Design review: a nanobody against a Kazal-like domain

The one methionine in this binding site sat in a loop, a nonpolar side chain with polar and charged residues close by, and any binder settling here had to decide what to put against it. The target was a Kazal-like domain-containing protein from Characiphysae, and the sequence used may be one domain of a longer protein. Kazal domains are best known as small, disulfide-rich inhibitors of serine proteases. All the structures and binding outcomes below were computed by models; none was measured.

Target sequence: MAAAGTGADSSTTPRKAKCENFPDDMCTREYVPLCGSDGLTHSNECILCSDIRKKQQDIMVVKEGECVST

Starting nanobody sequence: QVQLQESGGGLVQAGGSLRLSCAASGRTSSIKNMGWFRQAPGKEREFVATVIWSAGITVYADFVKGRFTLSRDNAKNMVYLQMNSLKPEDTAVYYCGALEKYPNFLKAESYDYWGQGTQVTVSS

Predicted structure:
């Protein structure tokens, strides 16, 4: 695995949410956070996909993890 | 009431570098993101890079592929776009944008303030 230039400190590229795997709003409570292009931390992929459908917004994942890490 | 002023554009040879600057003034404490978009003739304004101001997280369009680096000077409310390995395809007017309100910092229509743009021309 070559991780050269991995911007381990904050450089990210957006990806689409994997909503084909989560077609309904029945989500677990697992905390696997994602930072969305809406500036919000979503608790997991399923929750993000539910929000995309409810808000009718094309929210992308801009970071695996919380938007703010302190 | 935020004003944005870009600088640093110009003509450069393919493979060259330019550094764009954007200074924000006015009521800047409400800004949540600052970043860069670009627009080539006959095309829509395209996302290039943005920073989530509170976290310092930089986000880049896929085409950047490590060629551009967004950085900031928090004390001066400035962002910089270091553009390396420039290609003729990078020729565009580059716009600095500032966002106070969500919903989507990857979309130009979400940005509340814009500079007048600075021309970048990459000759082959």

Residues were numbered sequentially along each chain, so the nanobody positions do not follow a standard antibody scheme. The methionine was M60. Around it, the target offered loop residues T12, T13, P14, S37, D38, Q57, D58, I59, C67 and V68, and strand residues C35, G36, G39, L40, V62 and K63.

The starting nanobody met this surface with two loops. From CDR2, A55 rested on target V68, I57 on K63 and C67, and V59 on P14 and V62, while the backbone of T58 hydrogen-bonded with the backbone of T12. Just beyond, framework residues Y60 and D62 reached S11, T12 and T13. From CDR3, the side chain of N104 hydrogen-bonded to S37 and to the backbone of D58, F105 lay against S37, G39 and V62 while its backbone bonded with that of S37, and L106 sat against P14, S37 and M60. Below, "the parent sequence" means the best design so far, and each candidate was compared with it.

The first candidate carried a single CDR3 substitution, F105H. The result was a plain predicted loss, and the parent sequence stayed as it was. In the parent, F105 combined a backbone hydrogen bond to target S37 with side-chain contact on S37, G39 and V62. With histidine there, the model could not place the complex with confidence, so no new contacts can be described. A likely reason is that histidine's ring is more polar than phenylalanine's and suits a neighbour like V62 less well.

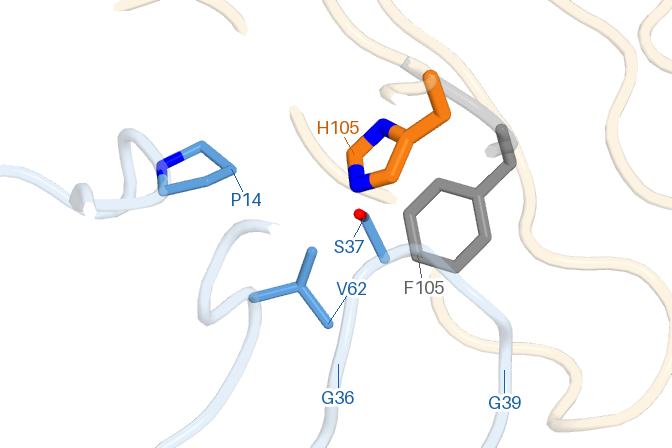
Close-up of F105H, with the old side chain in gray, the new one in orange and target residues P14, G36, S37, G39 and V62 in blue. Only one of the repeated predictions is pictured each time, with dashes for its possible hydrogen bonds; the text counts only contacts that most of the models share.

The next candidate changed three neighbouring CDR3 positions, Y102F/N104D/F105W. It too came back as a plain predicted loss and was not carried forward. Y102 had made only slight contact with target D38, N104 had supplied the hydrogen bonds to S37 and D58, and F105 had covered S37, G39 and V62. The model gave no trustworthy placement for the triple change. One possible contributor is N104D, which set a negative charge near the target's D38 and D58, but the three substitutions were not separated here.

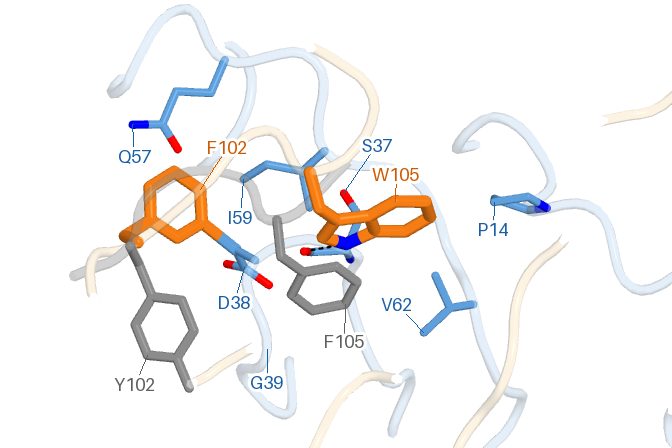
Close-up of F105W and Y102F, with target residues P14, S37, D38, G39, Q57, I59 and V62.

Another triple, G56R/V59A/L106W, spanned both loops. This was again a plain predicted loss, leaving the parent sequence in place. In CDR2, G56 had only grazed target S10, whereas V59 had rested on P14 and V62; in CDR3, L106 had covered P14, S37 and M60. No reliable arrangement emerged for the new side chains. V59A removed nonpolar bulk and L106W added a good deal of it, so a poorer fit is a reasonable inference, though the blame cannot be divided.

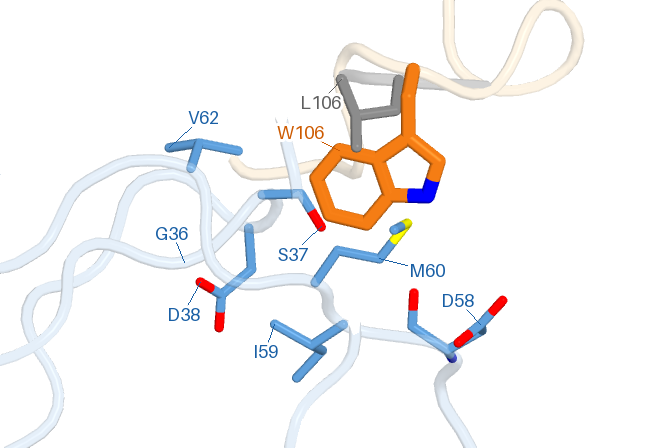
Close-up of L106W laid onto the earlier design's pose, with target residues G36, S37, D38, D58, I59, M60 and V62.

Position 106 was then changed alone, in L106H. The model returned a plain predicted loss, and the parent sequence was kept. Here the leucine that lay against target P14, S37 and M60 gave way to a polar ring, and the predicted complex could no longer be placed with confidence. The likely explanation is polarity: P14 and M60 are nonpolar, and leucine matches them better than histidine does.

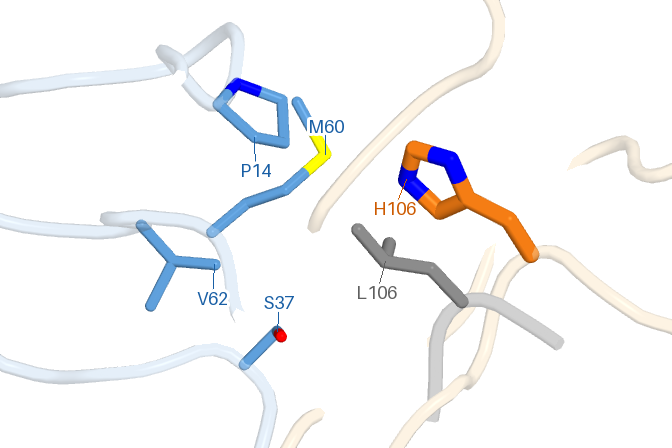
Close-up of L106H, with target residues P14, S37, M60 and V62.

Attention moved to CDR2 with S54Y. This substitution brought a plain predicted gain, and the candidate became the new parent sequence. The original S54 had no steady contact with the target. In its place, Y54 hydrogen-bonded through its side chain to the backbone of G39 and rested on V68. The contact between framework residue D62 and target T13 dropped out of the model at the same time. Tyrosine probably suited this spot because it is large enough to reach the target and has both an aromatic ring and a polar hydroxyl.

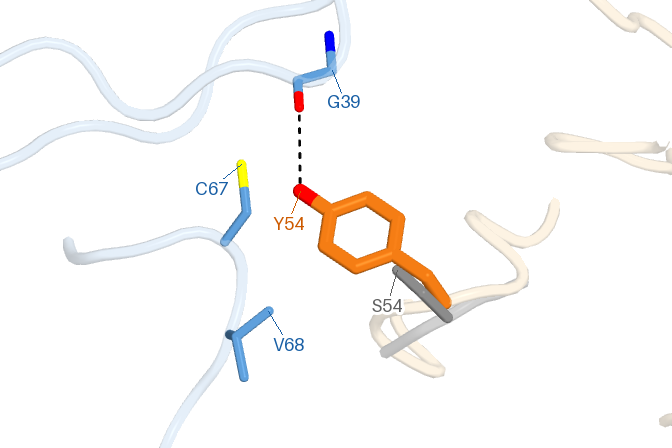
Close-up of S54Y, with target residues G39, C67 and V68.

The same position was changed again in the next candidate, Y54R. A plain predicted loss followed, so Y54 remained in the parent sequence. The tyrosine's hydrogen bond to the backbone of target G39 and its contact with V68 were what stood to be lost, and with arginine the model offered no dependable placement. Arginine is long and can form hydrogen bonds, but it is charged and has no aromatic ring, which may have made it a weaker partner for the nonpolar V68.

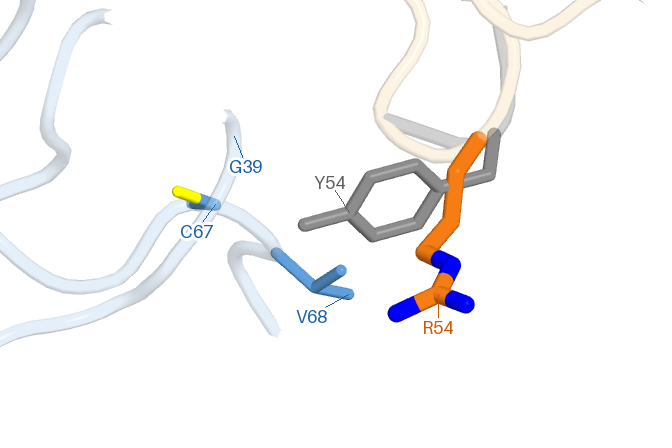
Close-up of Y54R laid onto the earlier design's pose, with target residues G39, C67 and V68.

A further triple, V59T/Y102W/L106W, touched CDR2 once and CDR3 twice. Its outcome was a large predicted loss, and it was set aside. Beforehand, V59 had rested on target P14 and V62, Y102 on D38 and G39, and L106 on P14, S37 and M60. None of the three replacements could be positioned with confidence. Two added tryptophans may have been too bulky for the space available, but this candidate could not show which substitution mattered most.

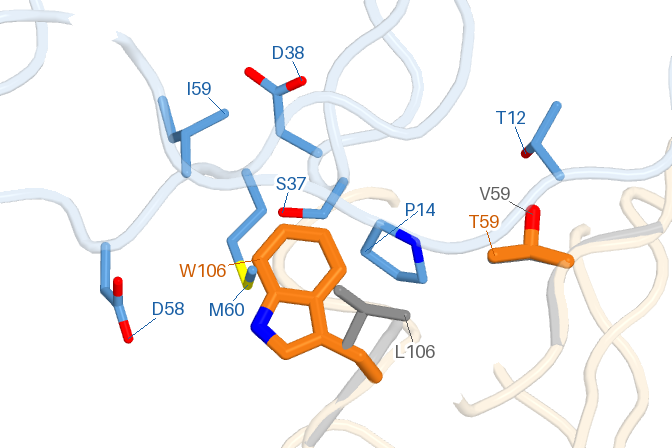
Close-up of L106W and V59T laid onto the earlier design's pose, with target residues T12, P14, S37, D38, D58, I59 and M60.

N104S tested the polar centre of CDR3 by itself. It gave a plain predicted loss, and N104 was retained. The asparagine side chain had hydrogen-bonded to target S37 and to the backbone of D58. This time the complex could be modelled with the replacement in view: S104 made only faint contact with S37, Q57 and D58, and both hydrogen bonds were gone. Serine is also polar, so its shorter side chain is the likelier cause.

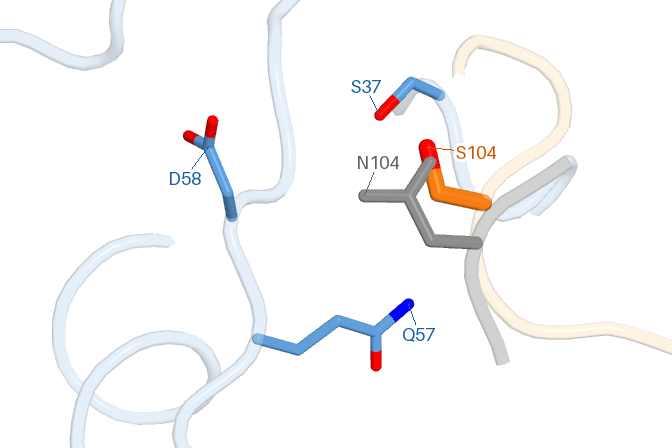
Close-up of N104S, with target residues S37, Q57 and D58.

F105H was then tried a second time, now in the parent sequence that carried Y54. The predicted loss was large, and F105 stayed. In this parent, F105 rested on target S37 and V62 and kept its backbone hydrogen bond with S37. Histidine once more left the model without a credible placement. The added tyrosine in CDR2 had not made the substitution tolerable, which fits the earlier inference that a more polar ring is poorly suited here.

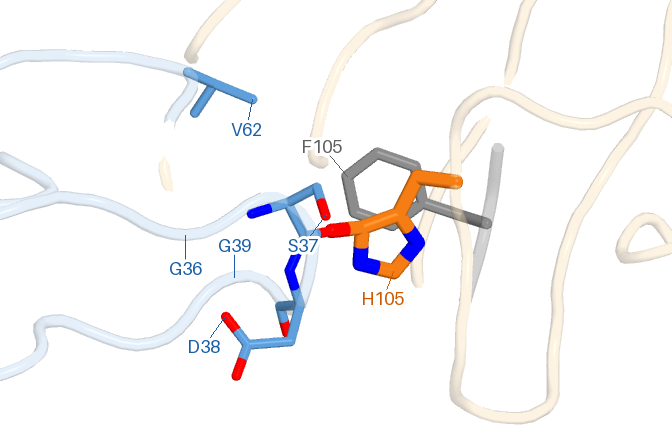
Close-up of F105H, with target residues G36, S37, D38, G39 and V62.

N104M put a long nonpolar side chain where the asparagine had been. There was no clear predicted gain or loss, and the parent sequence was left unchanged. The hydrogen bonds to target S37 and the D58 backbone disappeared, but M104 lay against D38, Q57 and I59 instead. Nearby, Y102 gave up its contacts with D38 and G39 and formed a hydrogen bond to Q57, while P103 came to rest on D38. It seems that methionine's size and nonpolar contact roughly made up for the lost hydrogen bonds.

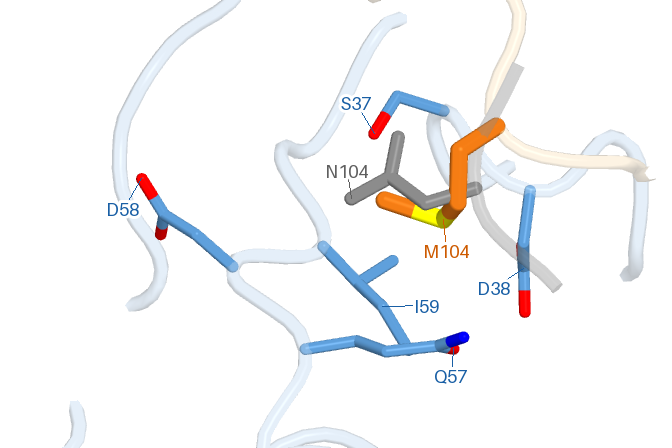
Close-up of N104M, with target residues S37, D38, Q57, D58 and I59.

In CDR2, I57L exchanged one branched nonpolar side chain for another. The candidate showed a large predicted gain and became the new parent sequence. I57 had rested on target K63 and C67; L57 kept K63, left C67 and took up contact with S10 and C35. A55, next door but one, also regained its place against V68. Since isoleucine and leucine match in size and polarity, the difference presumably lay in their shape, though the modest shift in contacts does not fully account for so large a change.

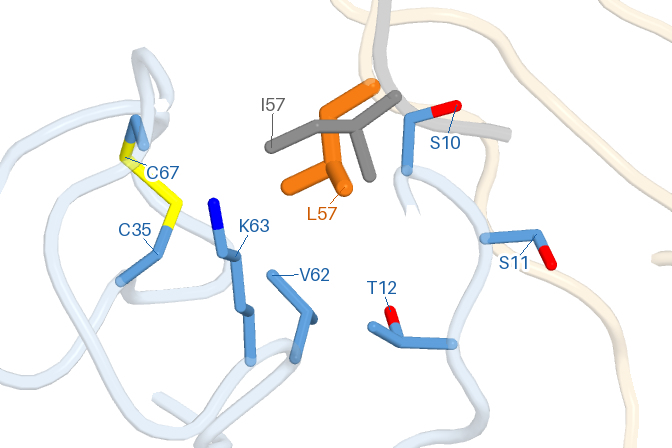
Close-up of I57L, with target residues S10, S11, T12, C35, V62, K63 and C67.

The next candidate combined T58V in CDR2 with Y102I and S110L in CDR3. Together, T58V/Y102I/S110L produced a plain predicted gain, and all three were carried into the parent sequence. The contacts do not explain why. T58 had formed backbone hydrogen bonds with target S10 and T12 and rested on S11, but V58 only skimmed T12. I102 kept the contact with D38 and lost the one with G39, L110 made slight contact with Q57 where S110 had made none that lasted, and F105 also let go of G39. No single substitution can be given the credit.

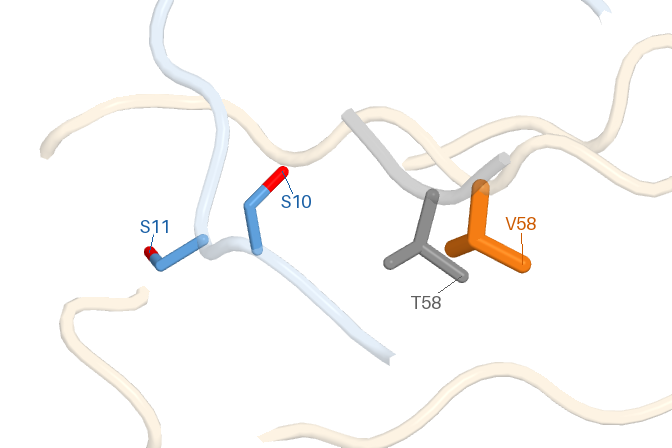
Close-up of T58V, with target residues S10 and S11.

L106P returned to the CDR3 leucine. It caused a large predicted loss, and L106 was kept. The leucine still lay against target P14, S37 and M60 in this parent, and with proline the model found no placement worth trusting. Proline is nonpolar too, so polarity is not the issue; its smaller, rigid ring, which also restrains the backbone, probably could not stand in for leucine.

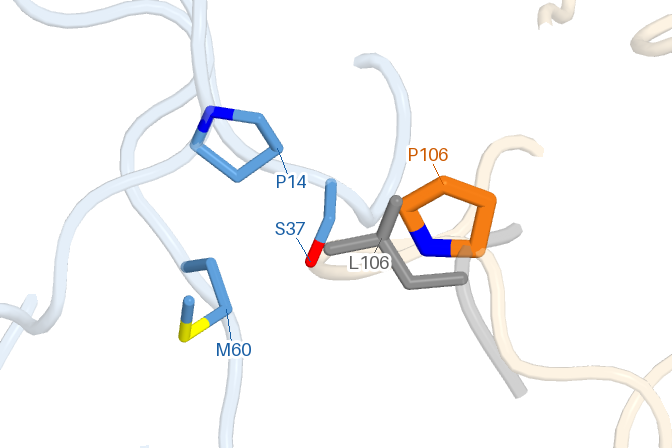
Close-up of L106P laid onto the earlier design's pose, with target residues P14, S37 and M60.

I52M/L57F/P103H altered two CDR2 positions and one in CDR3. A large predicted loss resulted, and the parent sequence was unchanged. I52 had rested on target G39, while M52 lay on S37. L57 had covered C35 and K63, while F57 covered C35 and C67. P103 had lightly touched D38, Q57 and I59, and H103 lightly touched D58 and M60. The nanobody as a whole had settled in a different pose, so these contacts cannot be compared one for one, and the loss cannot be pinned on any one residue.

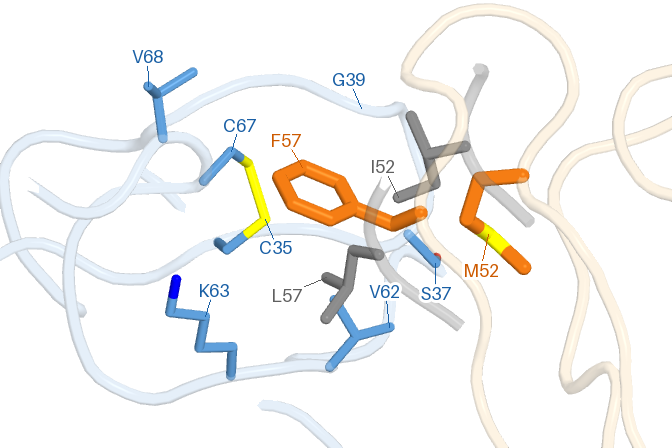
Close-up of L57F and I52M, with target residues C35, S37, G39, V62, K63, C67 and V68.

L57I/I102Y/P103G restored two of the original residues and added a glycine. The outcome was a plain predicted loss, so L57, I102 and P103 all stayed. I57 went back to target K63 and C67, and A55 lost its contact with V68. Y102 exchanged D38 for G39 and L40, G103 formed a backbone hydrogen bond with D38, and F105 gained contact with D38. Several contacts were therefore gained, and the contacts alone do not explain the loss. The return to isoleucine at 57 is a plausible contributor, given what I57L had done alone.

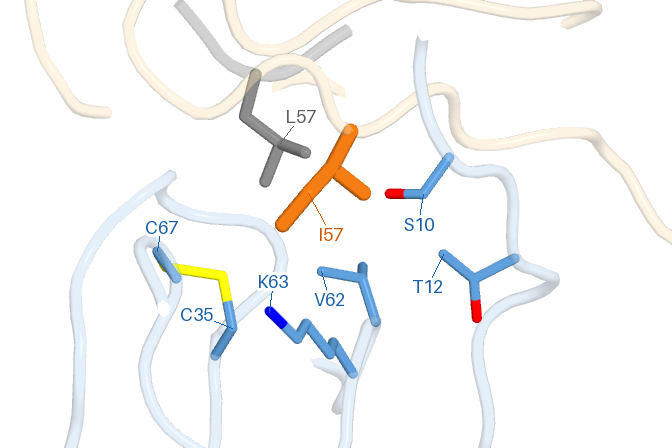
Close-up of L57I, with target residues S10, T12, C35, V62, K63 and C67.

L106G removed the side chain at 106 altogether. This meant a large predicted loss, and the leucine was retained. Nothing was left to cover target P14, S37 and M60, and the model could not place the complex with confidence. The simplest inference is that the nonpolar bulk of leucine was needed here.

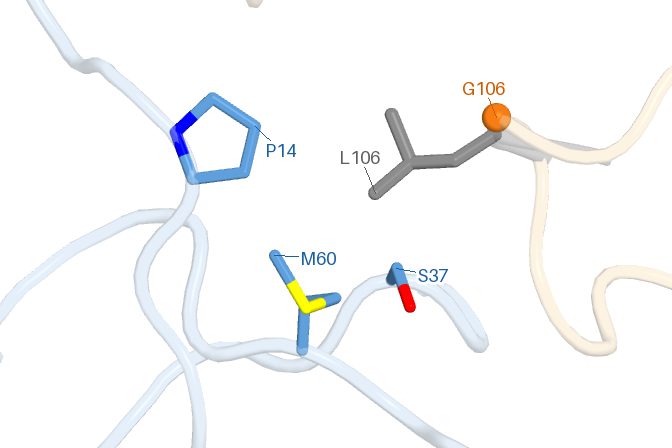
Close-up of L106G laid onto the earlier design's pose, with target residues P14, S37 and M60.

F105W tested the larger aromatic ring on its own. It led to a large predicted loss, and F105 remained. The phenylalanine had rested on target S37 and V62, with its backbone hydrogen-bonded to that of S37; tryptophan gave no confident placement. Because tryptophan is aromatic and largely nonpolar, its greater size is the likelier problem.

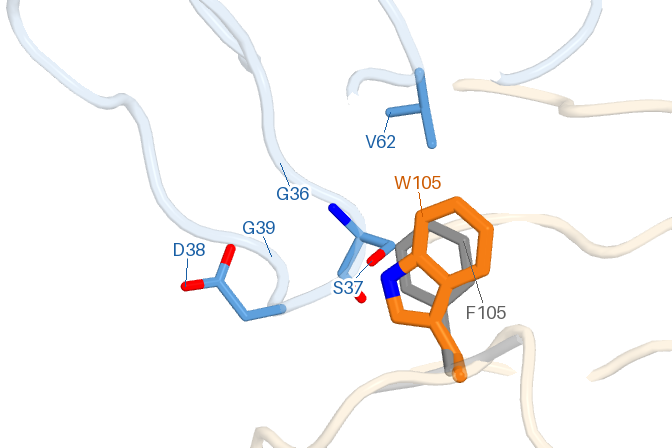
Close-up of F105W, with target residues G36, S37, D38, G39 and V62.

L57D/F105L/K107S changed one CDR2 residue and two in CDR3. It was a large predicted loss, and the parent sequence stood. L57 had covered target C35 and K63, F105 had held S37 and V62, and K107 had made slight contact with Q57. The model could not settle any of the replacements. Aspartate might have been expected to attract the positive K63, but it is smaller than leucine and charged, and so perhaps a poor match for C35. With F105 changed as well, the causes cannot be separated.

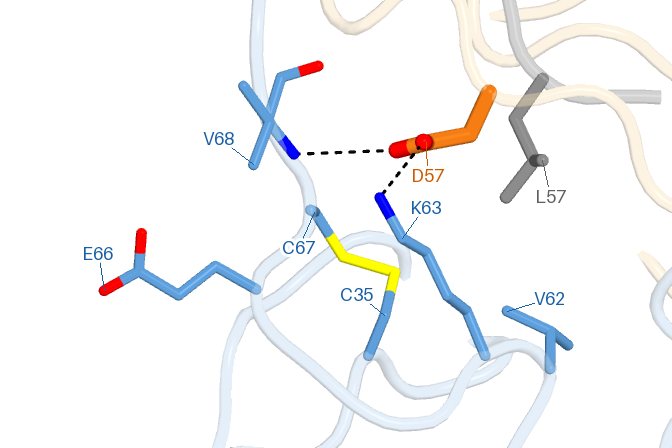
Close-up of L57D, with target residues C35, V62, K63, E66, C67 and V68.

The overall best design was therefore the parent sequence carrying S54Y, I57L, T58V, Y102I and S110L, a large predicted gain over the starting nanobody. Its modelled interface was a confident one.

Final nanobody sequence: QVQLQESGGGLVQAGGSLRLSCAASGRTSSIKNMGWFRQAPGKEREFVATVIWYAGLVVYADFVKGRFTLSRDNAKNMVYLQMNSLKPEDTAVYYCGALEKIPNFLKAELYDYWGQGTQVTVSS

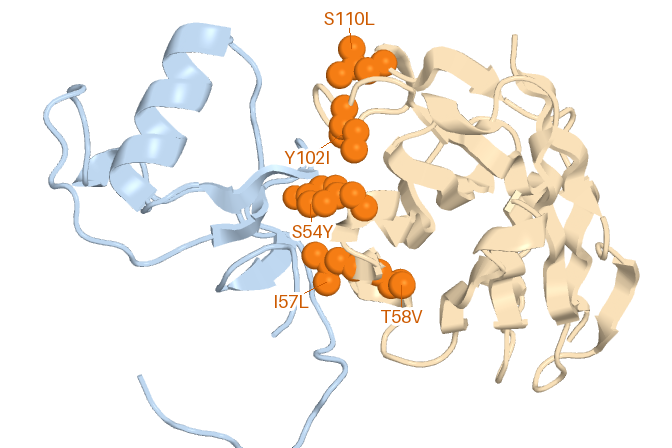
The whole final complex, with the target in pale blue, the binder in pale orange and the side chains that differ from the start shown as orange spheres.

Taken together, the predictions favored a binder that covers this target with CDR2 and CDR3 at once. The firmest demands were in CDR3. Position 106 favored leucine against target P14, S37 and M60: histidine, proline and glycine each failed there alone, and tryptophan appeared only in losing combinations. Position 105 favored phenylalanine against S37 and V62, since histidine was too polar and tryptophan apparently too large; leucine was seen only alongside other changes. Position 104 favored a side chain with reach, either asparagine hydrogen-bonding to S37, Q57 and the D58 backbone or, about equally, methionine making nonpolar contact. Serine was too short, and aspartate was tried only in company.

In CDR2, position 54 favored tyrosine, which could bond to the backbone of G39 and rest on V68, over serine or arginine. Position 57 favored leucine over isoleucine beside C35 and K63, while phenylalanine and aspartate there remained clouded by accompanying changes. V59, against P14 and V62, was best left alone for now, because alanine and threonine were never tested apart from L106W. The gain from V58, I102 and L110 belonged to the set, and testing each alone would be a useful next step. What the predictions advised against was polar, undersized or oversized replacements at 105 and 106, and trading away Y54 or L57.